Engineer: The target is a DUF2442 domain-containing protein from Pseudomonadota, possibly just one domain of it, and the binder is a nanobody.

Target sequence: MYPSVKHVVPAEDYTLSIDFDNGERGTLDMKPFLDFGVFQRLKDRAAFNRVRVVFDTVEWDTGIDLDPEFVYRKCRLLNTQQSDAPTHISESAKPA

Starting design: QVQLVESGGGSVQAGGSLRLSCAASGVTGGIDIMGWFRQAPGKQREFVAAILWTERNKYYADSVKGRFTITRDNAKNTMYLQMDSLKPEDTAVYYCNALIEDSPDNYQIYWGQGTQVTVSS

How does the design sit?

Analyst: All structures and outcomes here are computed predictions, not assay measurements. Numbering is sequential along each chain, with no antibody scheme. The nanobody's CDR1 and CDR3 cover an aromatic patch around the target's Phe33 and Phe36 and form salt bridges with its Lys74 and Arg76. CDR2 lies along the target's Asp65 to Asp67 loop and the following helix, while framework residues meet the target's Gly37 and Val38.

Engineer: What happens with G35M and N57H together?

Analyst: The binder's Gly35, in CDR1, only grazes the target's Phe36. Its Asn57, in CDR2, hydrogen-bonds to the target's Asp65 and the backbone of Asp67. Computed binding goes down sharply, and the mutant has no reliable pose. Methionine may crowd a tight space, or histidine may disrupt those bonds. The starting design remains the parent sequence.

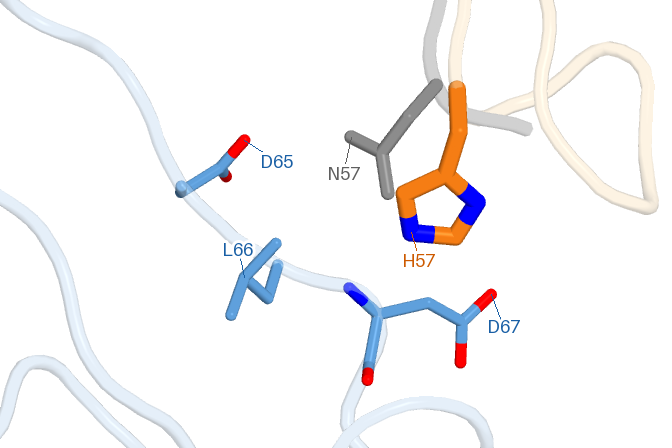
N57H overlaid on the earlier pose near the target's Asp65, Leu66 and Asp67, with the old side chain gray, the new one orange and target residues blue. Only one of the repeated predictions is pictured each time, with dashes for its possible hydrogen bonds; a bond that most other predictions lack is treated as absent in the text.

Engineer: And N57Q alone?

Analyst: It replaces the same loop-bonding asparagine, and predicted affinity rises. Glutamine keeps a hydrogen bond to the target's Asp65 and also rests against it, though the Asp67 backbone bond is absent here. The longer amide probably fits the loop better. This mutant becomes the parent sequence.

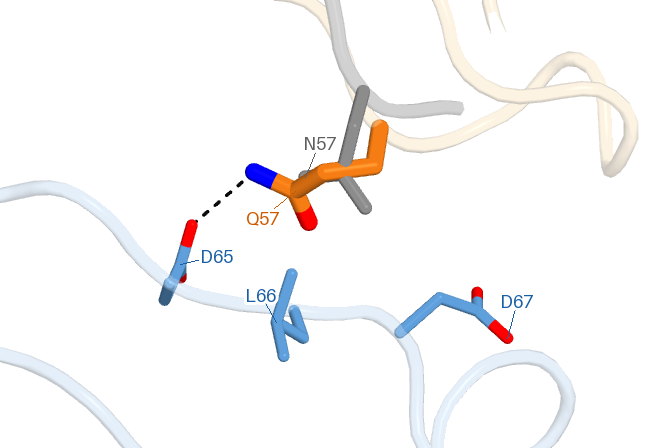
N57Q beside the target's Asp65, Leu66 and Asp67.

Engineer: What does I33A do?

Analyst: The binder's Ile33, in CDR1, nestles among the target's Phe33, Phe36 and Phe39. The modelled interaction gets weaker. Alanine reaches only Phe36, and although the binder's Leu52 picks up Phe39, its Thr54 loses the target's Glu69. Reduced hydrophobic contact is the likely cost in this setting, and Ile33 stays.

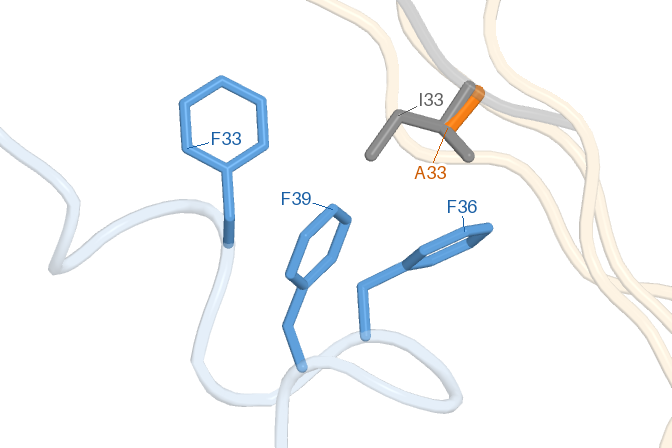
I33A with the target's Phe33, Phe36 and Phe39.

Engineer: How about R56K, L99Y and Y107R?

Analyst: The binder's Arg56, in CDR2, forms salt bridges with the target's Asp67 and Glu69. In CDR3, Leu99 lies against the target's Phe33 and Phe36, while Tyr107 contacts its Pro32 and hydrogen-bonds to its Lys74. The combination is predicted to impair binding severely, leaving no dependable pose, and is dropped. Tyrosine might overfill the aromatic patch, or arginine might repel Lys74, but neither is tested separately.

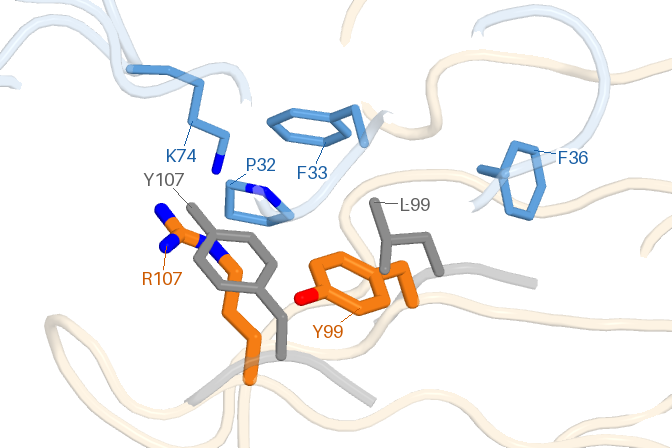
L99Y and Y107R near the target's Pro32, Phe33, Phe36 and Lys74.

Engineer: What about Y59H?

Analyst: The binder's Tyr59, in CDR2, leans on the target's Val38 and Phe39 and hydrogen-bonds to the backbone of Asp65. Computed binding goes down. Histidine retains the packing but loses the bond, and its smaller, more polar ring probably offers little in return. Tyrosine is kept.

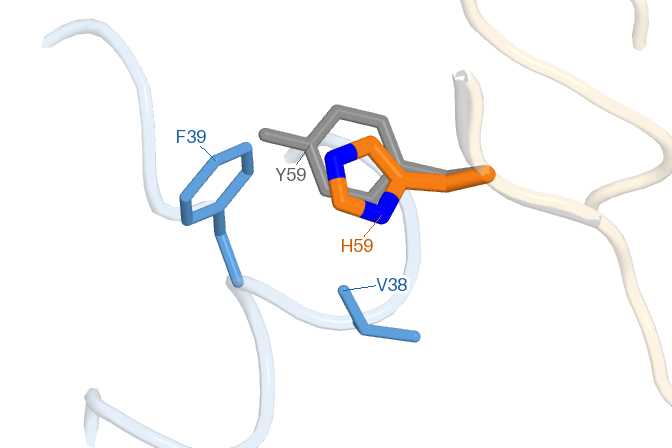
Y59H by the target's Val38 and Phe39, with the old binder overlaid on the new pose.

Engineer: Suppose the substitution is I33E?

Analyst: This again replaces the isoleucine among the target's phenylalanines. Predicted affinity falls steeply, and no trustworthy pose emerges. Burying a carboxylate among aromatic rings would cost it its water without supplying a charged partner, which plausibly explains a greater loss than with alanine. The parent sequence stands.

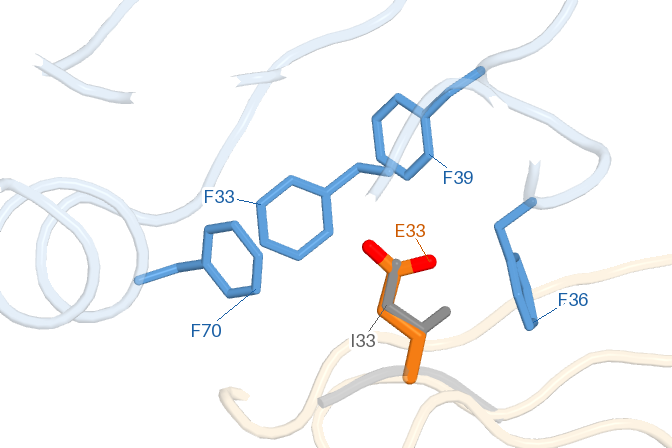
I33E overlaid on the earlier pose, among the target's Phe33, Phe36, Phe39 and Phe70.

Engineer: And Y59W?

Analyst: Tyrosine there provides the Val38 and Phe39 packing and the Asp65 backbone bond on the target. The modelled interaction stays about the same. Tryptophan keeps the packing without the bond. Meanwhile the binder's Leu52 gains the target's Asp67, its Trp53 reaches Lys74, and its Gln57 bonds to the Asp67 backbone. These gains and the larger ring may compensate as histidine could not. Tyr59 stays.

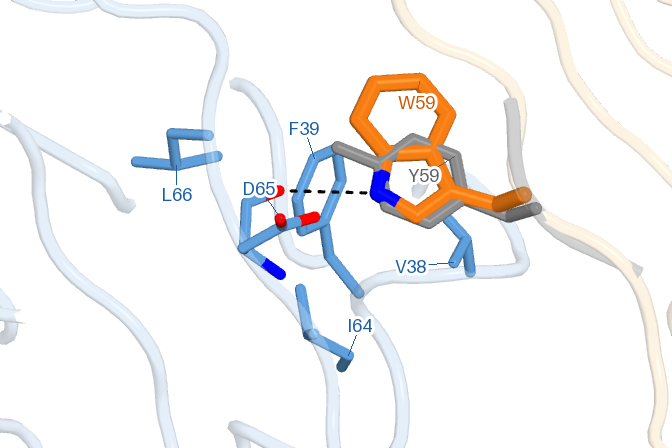
Y59W with the target's Val38, Phe39, Ile64, Asp65 and Leu66.

Engineer: What comes of pairing D32E with R56G?

Analyst: The binder's Asp32, in CDR1, touches the target's Phe33 and forms a salt bridge with its Lys74. The binder's Arg56 pairs with the target's Asp67 and Glu69. Computed binding goes up a great deal. Glu32 keeps the old contacts and adds a bridge to the target's Arg73, while Gly56 makes no lasting contact. The binder's Glu55 now settles against the target's Asp67, Glu69 and Phe70, as its Trp53 leaves the latter two and its Phe47 leaves Gly37. Glutamate's reach and glycine's flexibility could both contribute, so the credit cannot be divided. Both enter the parent sequence.

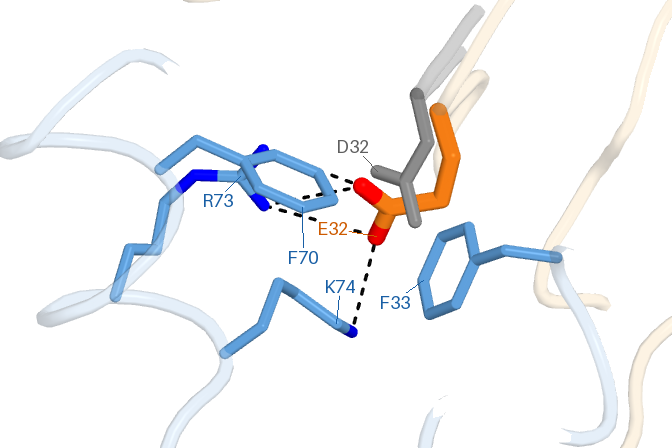
D32E near the target's Phe33, Phe70, Arg73 and Lys74.

Engineer: Does D102E change anything?

Analyst: The binder's Asp102, in CDR3, has no persistent contact with the target. Predicted affinity is essentially unchanged. Glutamate finds no partner either, so the extra length presumably goes unused. It is not carried forward.

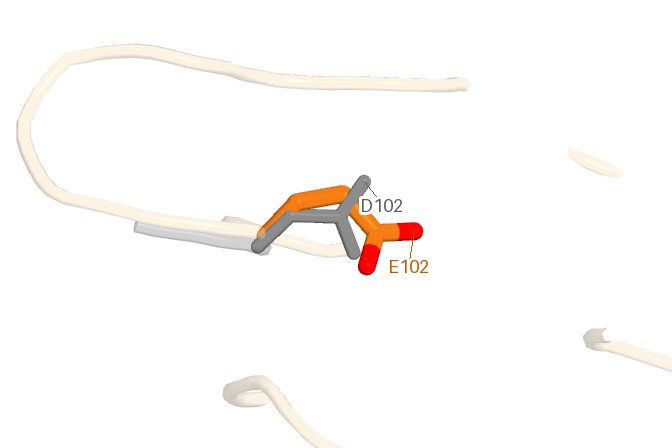
D102E, with no target residue near enough to be drawn.

Engineer: How do Q57F and L99I fare?

Analyst: By now the binder's Gln57 hydrogen-bonds to the target's Asp65 and the backbones of Asp65 and Asp67, and lies against Leu66 and Asp67. Its Leu99 covers the target's Phe33 and Phe36. The pair is predicted to impair binding. Phe57 merely touches Asp67, while Ile99 keeps leucine's partners. New contacts from the binder's Phe47, Ala50 and Thr54 do not make up the difference. The lost hydrogen bonds are the likelier cause, though isoleucine's shape could matter. Neither substitution is kept.

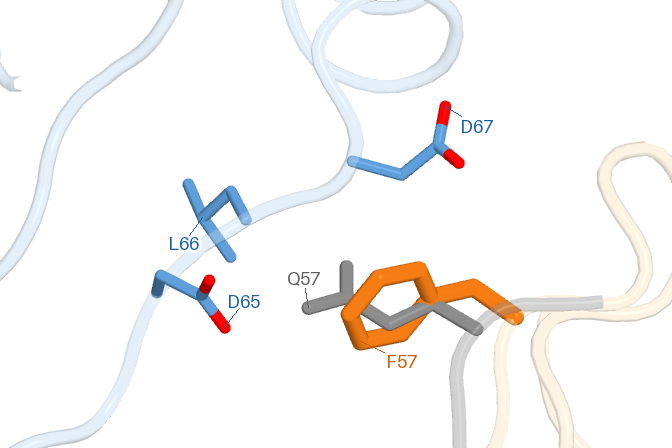
Q57F against the target's Asp65, Leu66 and Asp67.

Engineer: What about L52S?

Analyst: The binder's Leu52, in CDR2, rests on the target's Phe70. The modelled interaction gets much weaker. Serine has no stable contact with the target, probably because it is too short and polar to cover that ring. Leucine stays.

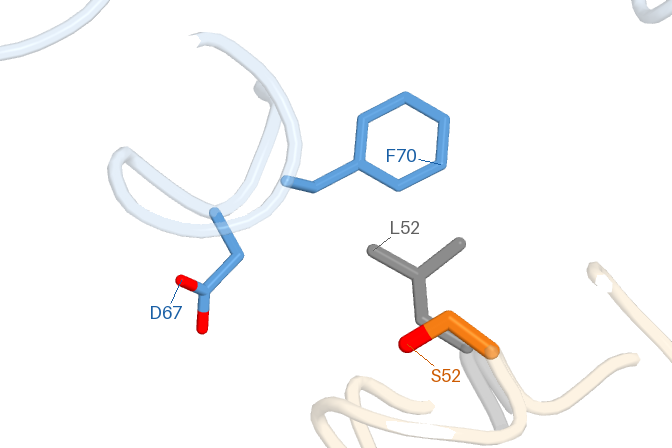
L52S near the target's Asp67 and Phe70.

Engineer: Take Y59F, L99K and Y107A together.

Analyst: The binder's Tyr59 contacts the target's Val38, Phe39 and Asp65 backbone, and Leu99 meets its Phe33 and Phe36. The binder's Tyr107 lies on the target's Pro32 and Phe33 and bonds to Lys74. Computed binding goes far down, without a credible pose. The mutant removes hydrogen-bonding hydroxyls and a ring, and brings charge to the aromatic patch. Any of these could be responsible, and all are discarded.

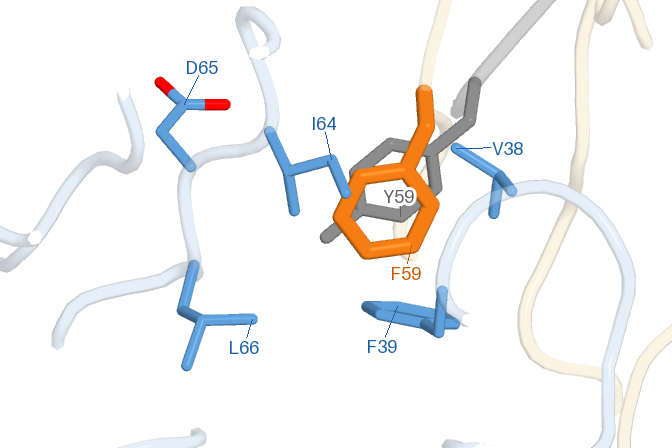
Y59F beside the target's Val38, Phe39, Ile64, Asp65 and Leu66.

Engineer: And Y59H with L99H and E101I?

Analyst: The binder's Tyr59 and Leu99 have those same partners, and its Glu101, in CDR3, forms a salt bridge with the target's Lys74. Predicted affinity falls heavily, and the pose is too uncertain to read. Y59H is already unfavorable alone in an earlier parent sequence. Losing the bridge and making position 99 more polar may add to that. Nothing is kept.

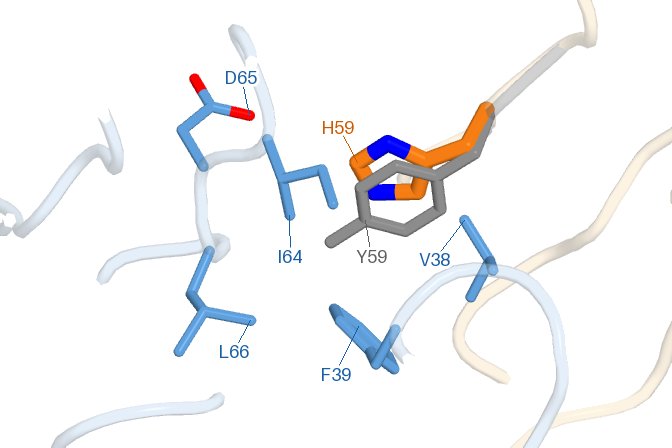
Y59H overlaid on the earlier pose, with the target's Val38, Phe39, Ile64, Asp65 and Leu66.

Engineer: What happens with G30I, I33A and T54I?

Analyst: The binder's Gly30, in CDR1, has no regular target contact, and its Ile33 sits among the target's Phe33, Phe36 and Phe39. Its Thr54, in CDR2, just brushes the target's Arg73. This mutant is predicted to improve binding, and it becomes the parent sequence. Ile54 now lies against Arg73, Ala33 touches only Phe36, and Ile30 still finds no partner. The binder's Leu52 gains the target's Phe39, and its Phe47 regains Gly37. Since I33A alone lowers predicted affinity earlier, its companions may outweigh its cost, or the changed CDR2 may accommodate it. No substitution can claim the gain alone.

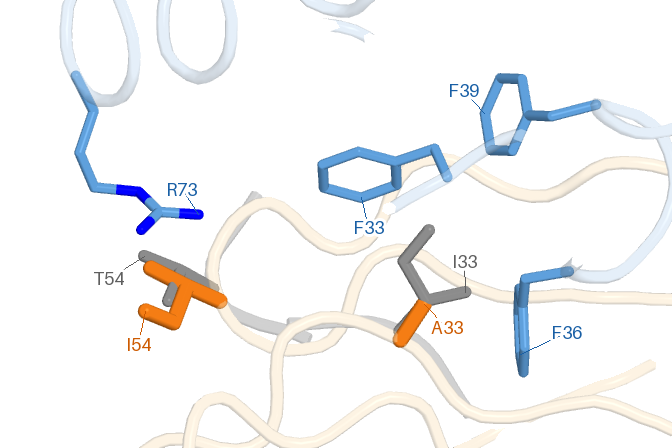
I33A and T54I with the target's Phe33, Phe36, Phe39 and Arg73.

Engineer: What does E55L do?

Analyst: The binder's Glu55, in CDR2, lies against the target's Asp67, Glu69 and Phe70 and forms a salt bridge with Arg73. The modelled interaction gets far weaker. Leucine retains only Glu69 and Phe70, and the binder's Glu32 also loses its Arg73 bridge and its packing on the target's Phe33 and Lys74. The charge seems to help hold both loops in place, so Glu55 stays.

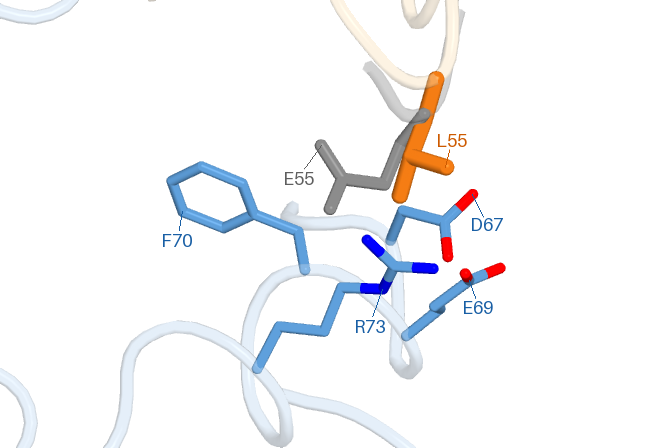
E55L among the target's Asp67, Glu69, Phe70 and Arg73.

Engineer: And E55D?

Analyst: It replaces the same glutamate that bridges to the target's Arg73. Computed binding goes down by a wide margin. Aspartate touches the target's Glu69 but misses Arg73 and sits near the like-charged Asp67. The binder's Glu32 also loses Arg73, and its Tyr107 loses the bond to the target's Lys74. Together with leucine, this suggests the position needs both charge and reach. Glutamate is retained.

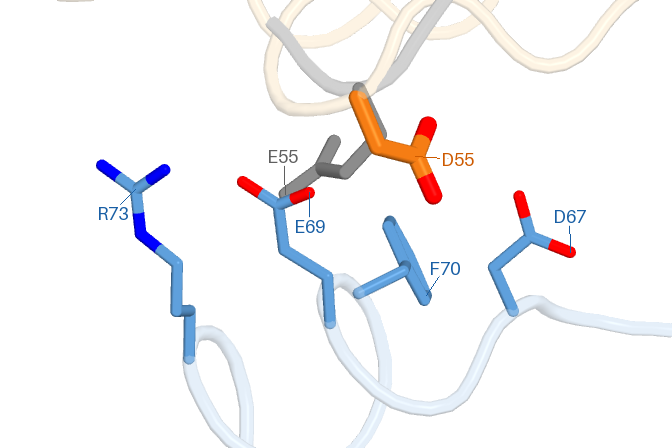
E55D among the target's Asp67, Glu69, Phe70 and Arg73.

Engineer: Which design is best overall?

Analyst: The one carrying G30I, D32E, I33A, T54I, R56G and N57Q. Its predicted affinity is far above the starting design's, and its interface is modelled with confidence.

Final design: QVQLVESGGGSVQAGGSLRLSCAASGVTGIIEAMGWFRQAPGKQREFVAAILWIEGQKYYADSVKGRFTITRDNAKNTMYLQMDSLKPEDTAVYYCNALIEDSPDNYQIYWGQGTQVTVSS

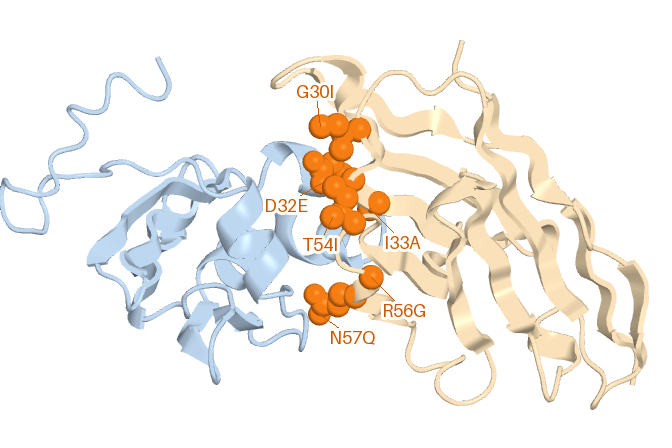
The whole final complex, with the target pale blue, the binder pale orange and side chains that differ from the start as orange spheres.

Engineer: So what does this target want from a binder?

Analyst: The predictions favor acidic side chains facing the target's Arg73, Lys74 and Arg76, supplied by the binder's Glu32, Glu55, Glu101 and Asp105. The evidence is clearest at 55, where glutamate's length and charge both seem necessary. The target's phenylalanines favor hydrophobic cover, from Leu52 especially and apparently Leu99. Along the target's Asp65 to Asp67 loop, the predictions prefer glutamine at binder position 57, with tyrosine or tryptophan at 59 covering the target's Val38 and Phe39. The binder's Ile30, Ala33, Ile54 and Gly56 are favored only as parts of combinations.

On the binder, the predictions argue against an acid at 33, a small polar residue at 52, histidine at 59, and shortening or neutralizing Glu55. Every combination that changes Leu99 also lowers computed binding, so that position deserves caution, although its own role is never isolated.